# Designing a minibinder for GroES

A tyrosine in a loop of GroES, the bacterial co-chaperonin that caps GroEL, offers a binder the only aromatic ring in a site rich in charged side chains. All structures and outcomes here come from a structural model, so they are plausible predictions that no experiment has checked.

Target sequence: MKIRPIGKRVLIKLIKEEEKTASGIILPGAGDKDKPNMGEVIAVGTGEDMPNIKPGEKIIYSKYAGTEIKDGEEKYLVLNIEDVLAIID

Starting binder, 92 residues: SPRARFRRDRALLERLLRALAVVEADPALRRAAREEDLGQPIGKARERMRELLAQARSPEDLEDGMEVRAFLIRKMRRNAELRAVVDRYVGQ

This is the structural model for those sequences.
């Protein structure tokens, strides 16, 4: 399945395990349900005044935000750009 | 006091639950929520709030719920129809 976000939205893939112990970084809120606030941008929607966010970049997003979409075993999140808090370089 | 804060926060979360139930019961409000990208967040918040209120015994047990509340109220107030629900059921 190919997902194209519409409007001021981004599609991200959630980032998981390899980030929690290798560098000593543990994401807050990664407790019971494994809900990291981090994802990799897969696609960017079309909207006016969009931040300069590109596929492949990693972002931090607002806790509780977004619409989760499953494609097979892959989980994606569609976020309004307002809920993107930071780009990780 | 901790007991008074617990009762206050619990009441605030119970009011939020009623507001969210109203949104999900009304097709026009559900559409408004989806337009704000709040469809799944509202559903998930209702489930979390029910569990949290059933089990909570102290103000600390409600902190996650108060964070969800702050997020949802902020987002819902951006939409006129959802703001009206917030004003009516959550209000103060």
């Amino acid at each position: 399945m190919k997902i194209r976000p519409i409007g001021k939205r981004v599609l991200i893939k959630l980032i998981k395990e390899e980030e929690k112990t290798a560098s000593g970084i543990i994401l807050p809120g990664a407790g019971d349900k494994d809900k990291p606030n981090m994802g990799e941008v897969i696609a960017v929607g079309t909207g006016e005044d969009m931040p300069n966010i590109k596929p492949g970049e990693k972002i931090i997003y607002s806790k509780y935000a977004g619409t989760e979409i499953k494609d097979g075993e892959e989980k994606y999140l569609v976020l309004n750009i307002e809920d993107v808090l930071a780009i990780i370089d | 006091s901790p007991r008074a804060r617990f009762r206050r926060d619990r009441a605030l979360l119970e009011r939020l639950l009623r507001a969210l139930a109203v949104v999900e019961a009304d097709p026009a409000l559900r559409r408004a929520a989806r337009e704000e990208d709040l469809g799944q967040p509202i559903g998930k918040a209702r489930e979390r709030m029910r569990e949290l209120l059933a089990q909570a015994r102290s103000p600390e047990d409600l902190e996650d719920g108060m964070e969800v509340r702050a997020f949802l109220i902020r987002k819902m107030r951006r939409n006129a129809e959802l703001r009206a629900v917030v004003d009516r059921y959550v209000g103060q």

Substitutions are always in the binder. Each design is compared with the baseline, the best design up to that point.

## Around the tyrosine loop

Binder F71 rests against target Y64 and A65. Is the effect of F71Y on predicted affinity positive, negative, or null?

Prediction: About null, so the baseline stays. Y71 touches target S62 and A65 and hydrogen bonds to target D83, but both it and binder E67 lose contact with target Y64. The gains and losses may cancel.

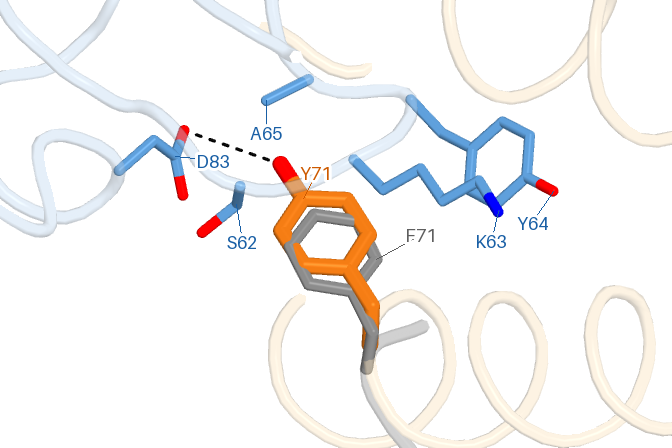
F71Y near target S62, Y64, A65 and D83, with the old side chain gray, the new one orange and target residues blue. Only one of the repeated predictions is pictured each time, with dashes for its possible hydrogen bonds; the text counts only contacts that most of the models share.

Binder D37 forms a salt bridge with target R9 and a hydrogen bond with target N80. Binder R48 lies near the like-charged target K35, and binder E67 hydrogen bonds to target Y64. Would a design with D37N, R48Y and E67D bind more weakly or more strongly?

Prediction: Far more weakly, most likely, and the model cannot place it confidently. Asparagine lacks the charge to pair with target R9, though any of the three could be responsible.

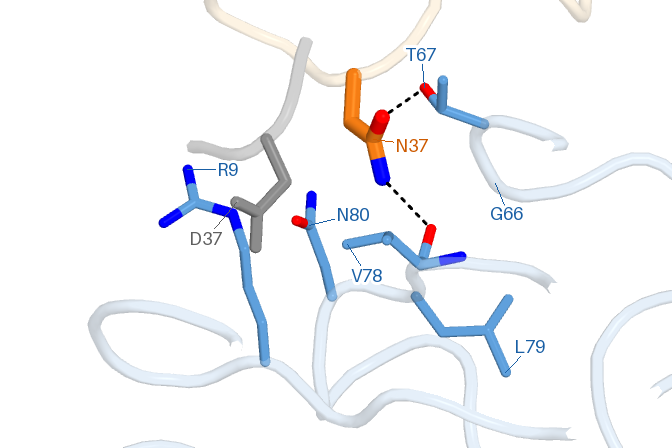
D37N near target R9 and N80.

Binder P41 sits against target G66. Claim: the P41Y design and the baseline bind about equally. True or false?

Prediction: False; it binds far worse, with no reliable pose. Glycine lets a partner come very close, probably leaving little room for tyrosine.

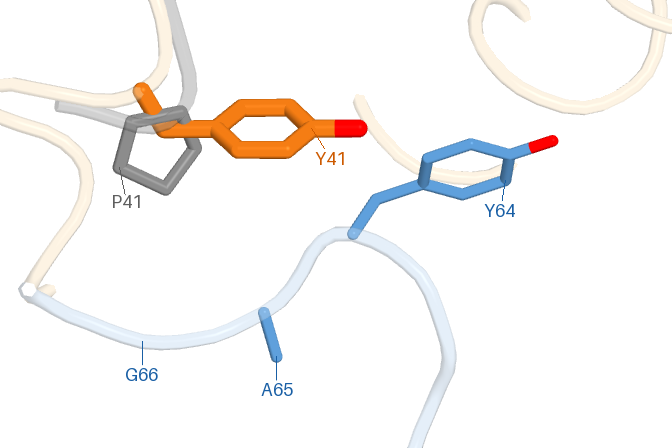
P41Y overlaid on the baseline pose, near target Y64, A65 and G66.

Binder E35 grazes target R9, while binder D37 and D64 pair with target R9 and K63 respectively. Do E35L, D37Y and D64N affect binding?

Prediction: They seem to: binding weakens greatly and the pose is uncertain. Three negative charges vanish together, and their effects cannot be separated.

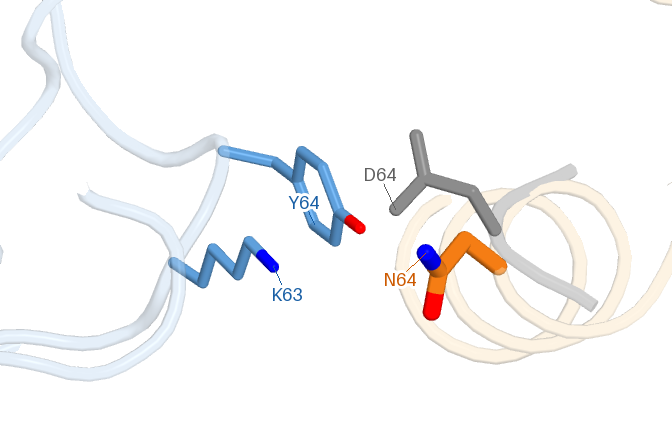
D64N overlaid on the baseline pose, near target K63 and Y64.

Binder D64 pairs with target K63, and binder V68 leans on target Y64. Do D64A and V68Q have a positive, negative, or null effect on affinity?

Prediction: Positive, and this becomes the baseline. The backbone of A64 hydrogen bonds to target Y64, Q68 keeps the packing on that tyrosine, and binder E67 takes over the salt bridge to target K63. This rearrangement may explain the gain, but neither substitution is tested alone.

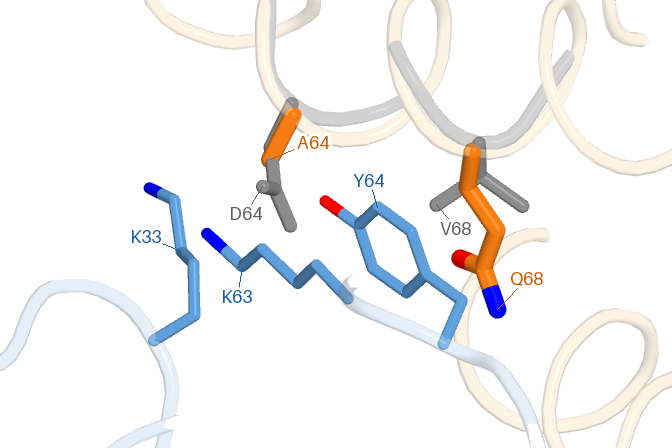
D64A and V68Q near target K63 and Y64.

## The binder's loop and helix 3

Binder D37 holds target R9 and N80. Binder Q40 lies against target T67 and E68, hydrogen bonding to the latter's backbone, while binder V90 has no steady contact. Would D37E, Q40P and V90E make binding weaker or stronger?

Prediction: Much weaker, most likely, with no dependable pose. Glutamate keeps the charge but changes its reach, and proline cannot supply glutamine's hydrogen bond; either could matter.

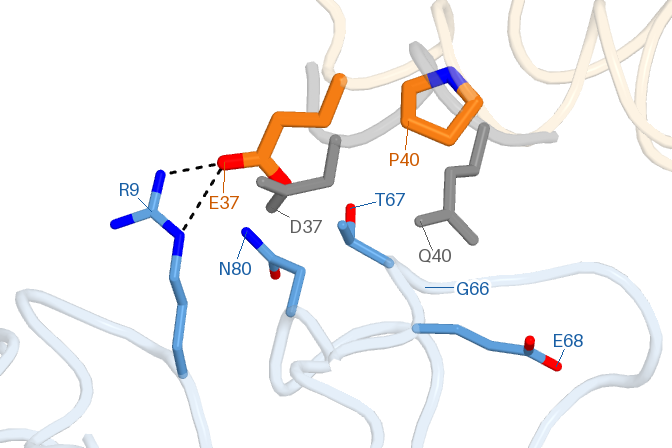
D37E and Q40P near target R9, T67, E68 and N80.

Claim: D37F alone, replacing the partner of target R9 and N80, leaves binding about the same. True or false?

Prediction: False; binding is far worse and the placement doubtful. This isolates position 37, suggesting that a bulky nonpolar ring cannot stand in for a short carboxylate here.

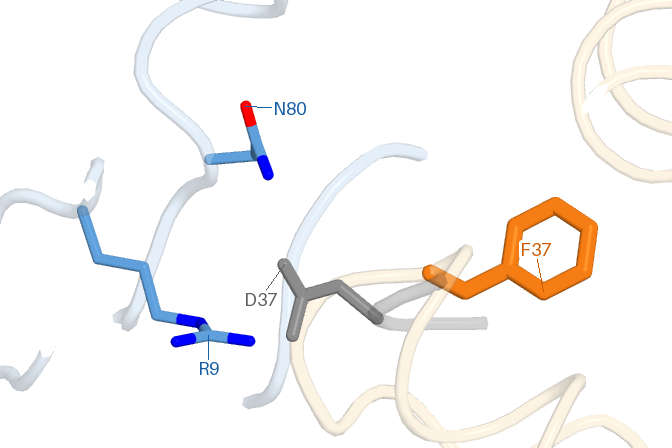
D37F overlaid on the baseline pose, near target R9 and N80.

Does P41A, at the binder's contact with target G66, affect binding?

Prediction: It seems to: binding weakens. A41 gives up that contact and only brushes target Y64. Smallness is apparently not enough, and proline's ring may supply both fit and rigidity.

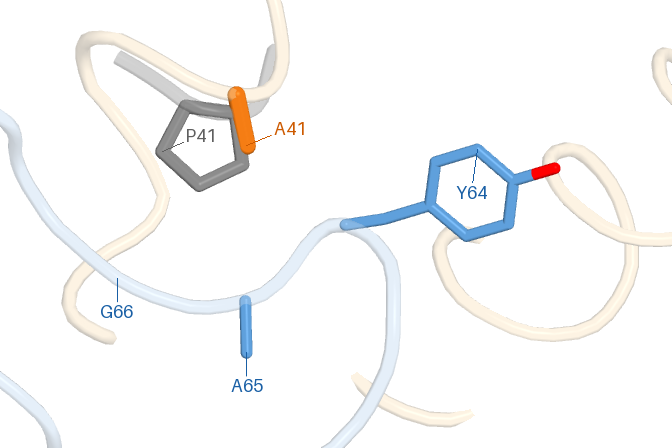
P41A near target Y64, A65 and G66.

Binder D37 pairs with target R9, binder Q40 meets target T67 and E68, and binder K44 forms a salt bridge with that same E68. Is the effect of D37W, Q40E and K44R on affinity positive, negative, or null?

Prediction: Strongly negative, with no trustworthy pose. Tryptophan may misfit as phenylalanine seems to, and E40 could repel target E68. K44R cannot be judged separately.

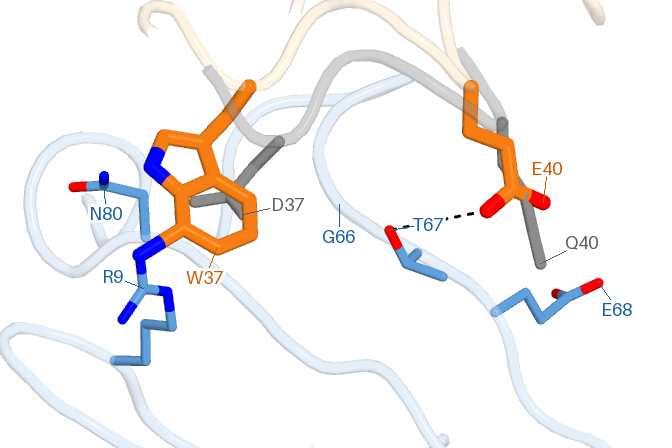
D37W and Q40E near target R9, T67, E68 and N80.

Binder Q40 and K44 both engage target E68, and binder Q68 rests on target Y64. Would a design with Q40H, K44N and Q68L bind more weakly or more strongly?

Prediction: Far more weakly, most likely, and its position is unresolved. Altering both partners of target E68 is a possible cause, though the leucine may contribute.

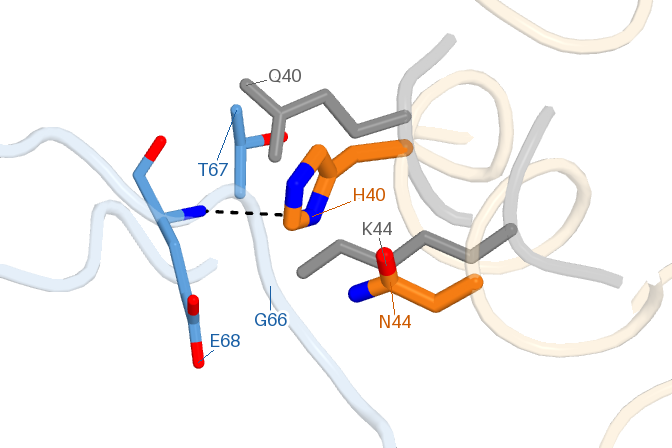
Q40H and K44N near target G66, T67 and E68.

## Helix 4 and the acidic pair

Binder G43 and M49, in helix 3, make no steady target contact, while binder R78 pairs with target E82. Claim: G43A, M49I and R78K leave binding about the same. True or false?

Prediction: False; the design binds better and becomes the baseline. K78 keeps the salt bridge, and A43 and I49 gain no steady contact, so contacts do not explain the improvement. Alanine might steady the helix better than glycine.

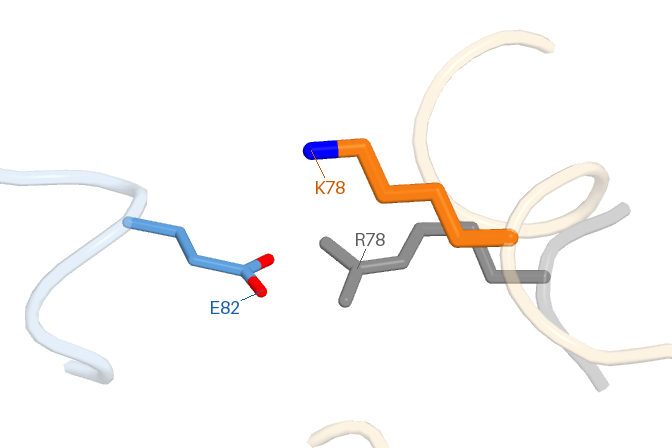
R78K near target E82.

Binder P41 touches target G66, binder E67 engages target K63 and Y64, and binder K75 pairs with target E82 and D83. Do P41N, E67A and K75E affect binding?

Prediction: They seem to: binding falls sharply and no pose is convincing. Glutamate facing two target acids is a likely liability, but the other substitutions also replace contact residues.

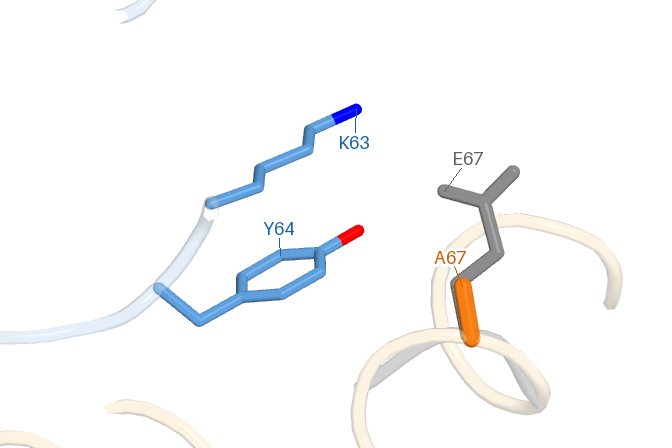
E67A overlaid on the baseline pose, near target K63 and Y64.

Binder D37 holds target R9 and N80, binder R48 now has no steady contact, and binder F71 covers target Y64 and A65. Do D37N, R48M and F71E have a positive, negative, or null effect on affinity?

Prediction: Strongly negative, with the placement in doubt. Losing the charge at 37 could account for it, as could exchanging an aromatic ring for an acid near target D83.

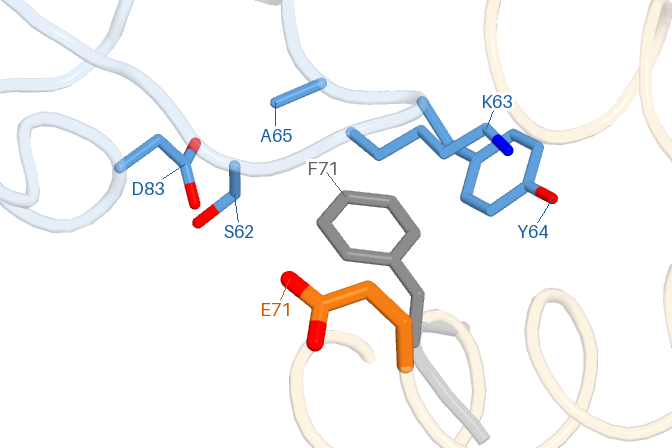
F71E overlaid on the baseline pose, near target Y64, A65 and D83.

Binder K75 forms salt bridges with target E82 and D83. Would K75R make binding weaker or stronger?

Prediction: Stronger, most likely, and it is carried forward. R75 packs against both acids, though it keeps a salt bridge only with D83. Binder E35 gains a backbone hydrogen bond to target R9, and binder D37 settles against target R9 and N80. Arginine's broad, flat tip may seat this whole side more snugly.

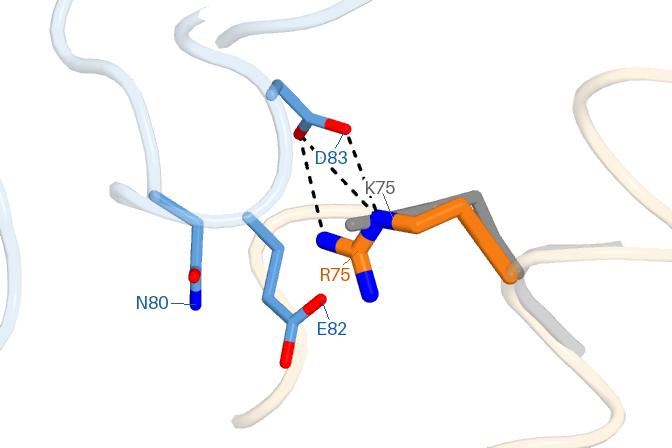
K75R near target N80, E82 and D83.

## The centre and rim of the site

Binder P41 now rests on target A65 and G66, binder E67 engages target K63 and Y64, and binder R74 skims target S62. Claim: P41L, E67D and R74H leave binding about the same. True or false?

Prediction: False; binding is far worse, without a credible pose. Leucine may not fit proline's niche, and the shorter aspartate may fall short of its partners.

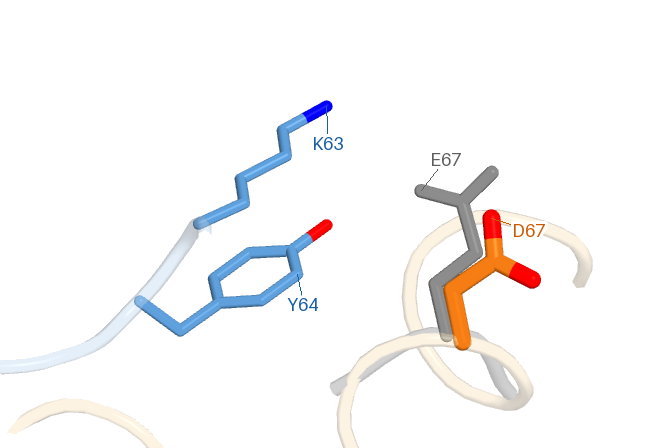
E67D overlaid on the baseline pose, near target K63 and Y64.

Binder R34 grazes target R9, binder D37 holds target R9 and N80, and binder K78 pairs with target E82. Do R34Q, D37S and K78L affect binding?

Prediction: They seem to: binding weakens greatly and the pose is unreliable. Neither serine nor leucine can form a salt bridge, which plausibly costs two anchors.

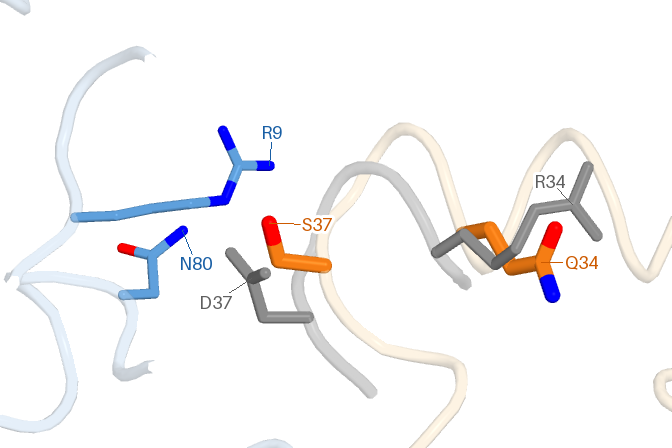
D37S and R34Q overlaid on the baseline pose, near target R9 and N80.

Binder E36 brushes target N80, and binder K44 pairs with target E68. Is the effect of E36G and K44Q on affinity positive, negative, or null?

Prediction: Negative. G36 still brushes target N80, but Q44 has no steady contact, and a salt bridge regained between binder R75 and target E82 apparently does not compensate. The missing lysine charge may be the cause, or glycine may loosen helix 2.

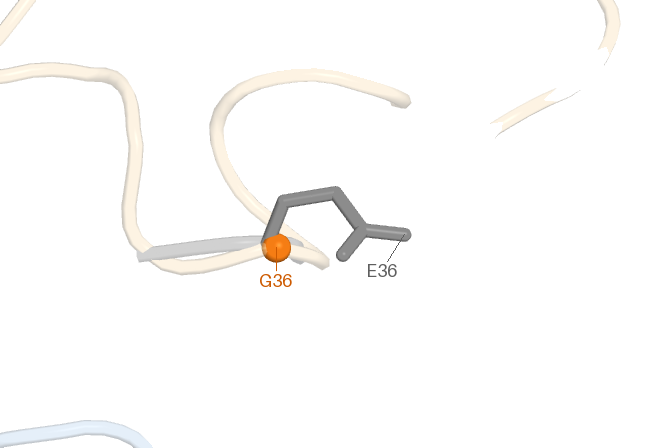
E36G, with no target residue close enough to be drawn.

Binder E24 has no steady contact, the backbone of binder A64 bonds to target Y64, and binder K78 pairs with target E82. Would E24Q, A64D and K78R make binding weaker or stronger?

Prediction: Probably neither, so the baseline stays. Q24 remains off the interface, D64 keeps the backbone bond and adds packing and another hydrogen bond to target Y64, and both R78 and R75 pair with target E82. Restoring two starting residues costs nothing evident, which cautions against crediting the earlier gains to D64A or R78K alone.

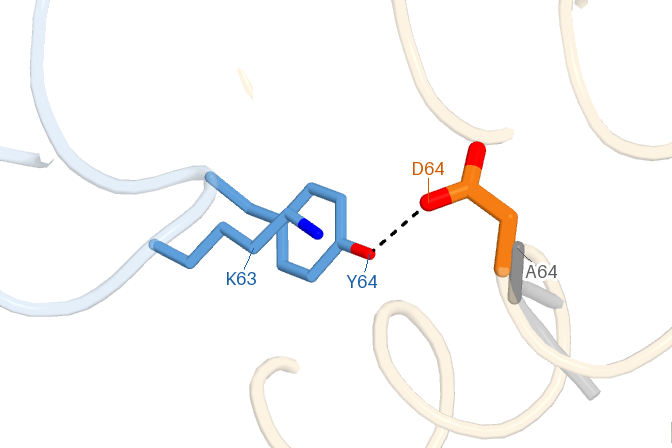
A64D near target K63 and Y64.

Binder E36 lightly touches target N80, and binder P41 lies on target A65 and G66. Claim: E36N and P41F leave binding about the same. True or false?

Prediction: False; binding is far worse and the model settles on no clear pose. The result echoes P41Y, suggesting that the aromatic ring is too large, although E36N is not tested alone.

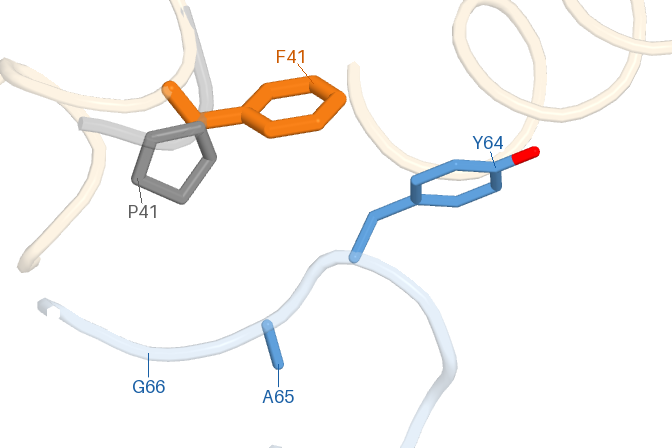
P41F overlaid on the baseline pose, near target Y64, A65 and G66.

## What GroES wants from a binder

The best design carries G43A, M49I, D64A, V68Q, K75R and R78K. It has a confidently modelled interface and is predicted to bind far better than the start.

Final binder: SPRARFRRDRALLERLLRALAVVEADPALRRAAREEDLGQPIAKARERIRELLAQARSPEDLEAGMEQRAFLIRRMRKNAELRAVVDRYVGQ

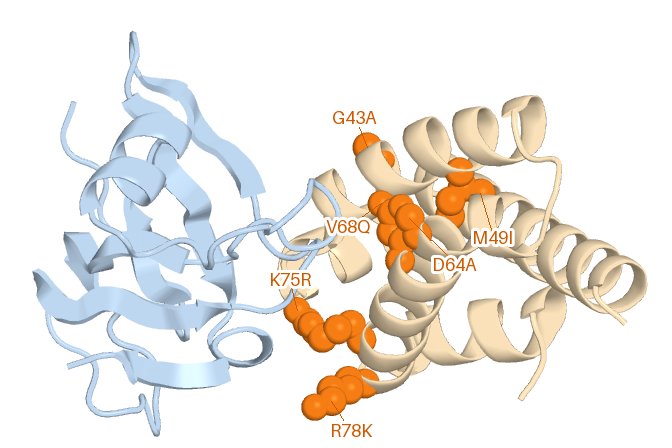
The final complex, with the target pale blue, the binder pale orange and side chains that differ from the start as orange spheres.

The predictions favor aspartate at binder position 37, facing target R9 and N80, and proline at 41, against target A65 and G66. Every design replacing either fares worse, and single substitutions support both. Binder Q40 and K44 suit target E68, offering a hydrogen bond to its backbone and an opposite charge, though they are changed only in combinations.

Around target Y64, the model favors an aromatic ring at binder 71, either phenylalanine or tyrosine, alongside glutamine at 68 and a glutamate at 67 that also reaches target K63. Binder 64 accepts alanine or aspartate. Target E82 and D83 call for positive partners: arginine in preference to lysine at binder 75, and either at 78.

The predictions argue against bulky rings at binder 37 or 41 and, less directly, against placing acids opposite the target's acids or removing the charges at binder 44, 67, 75 and 78.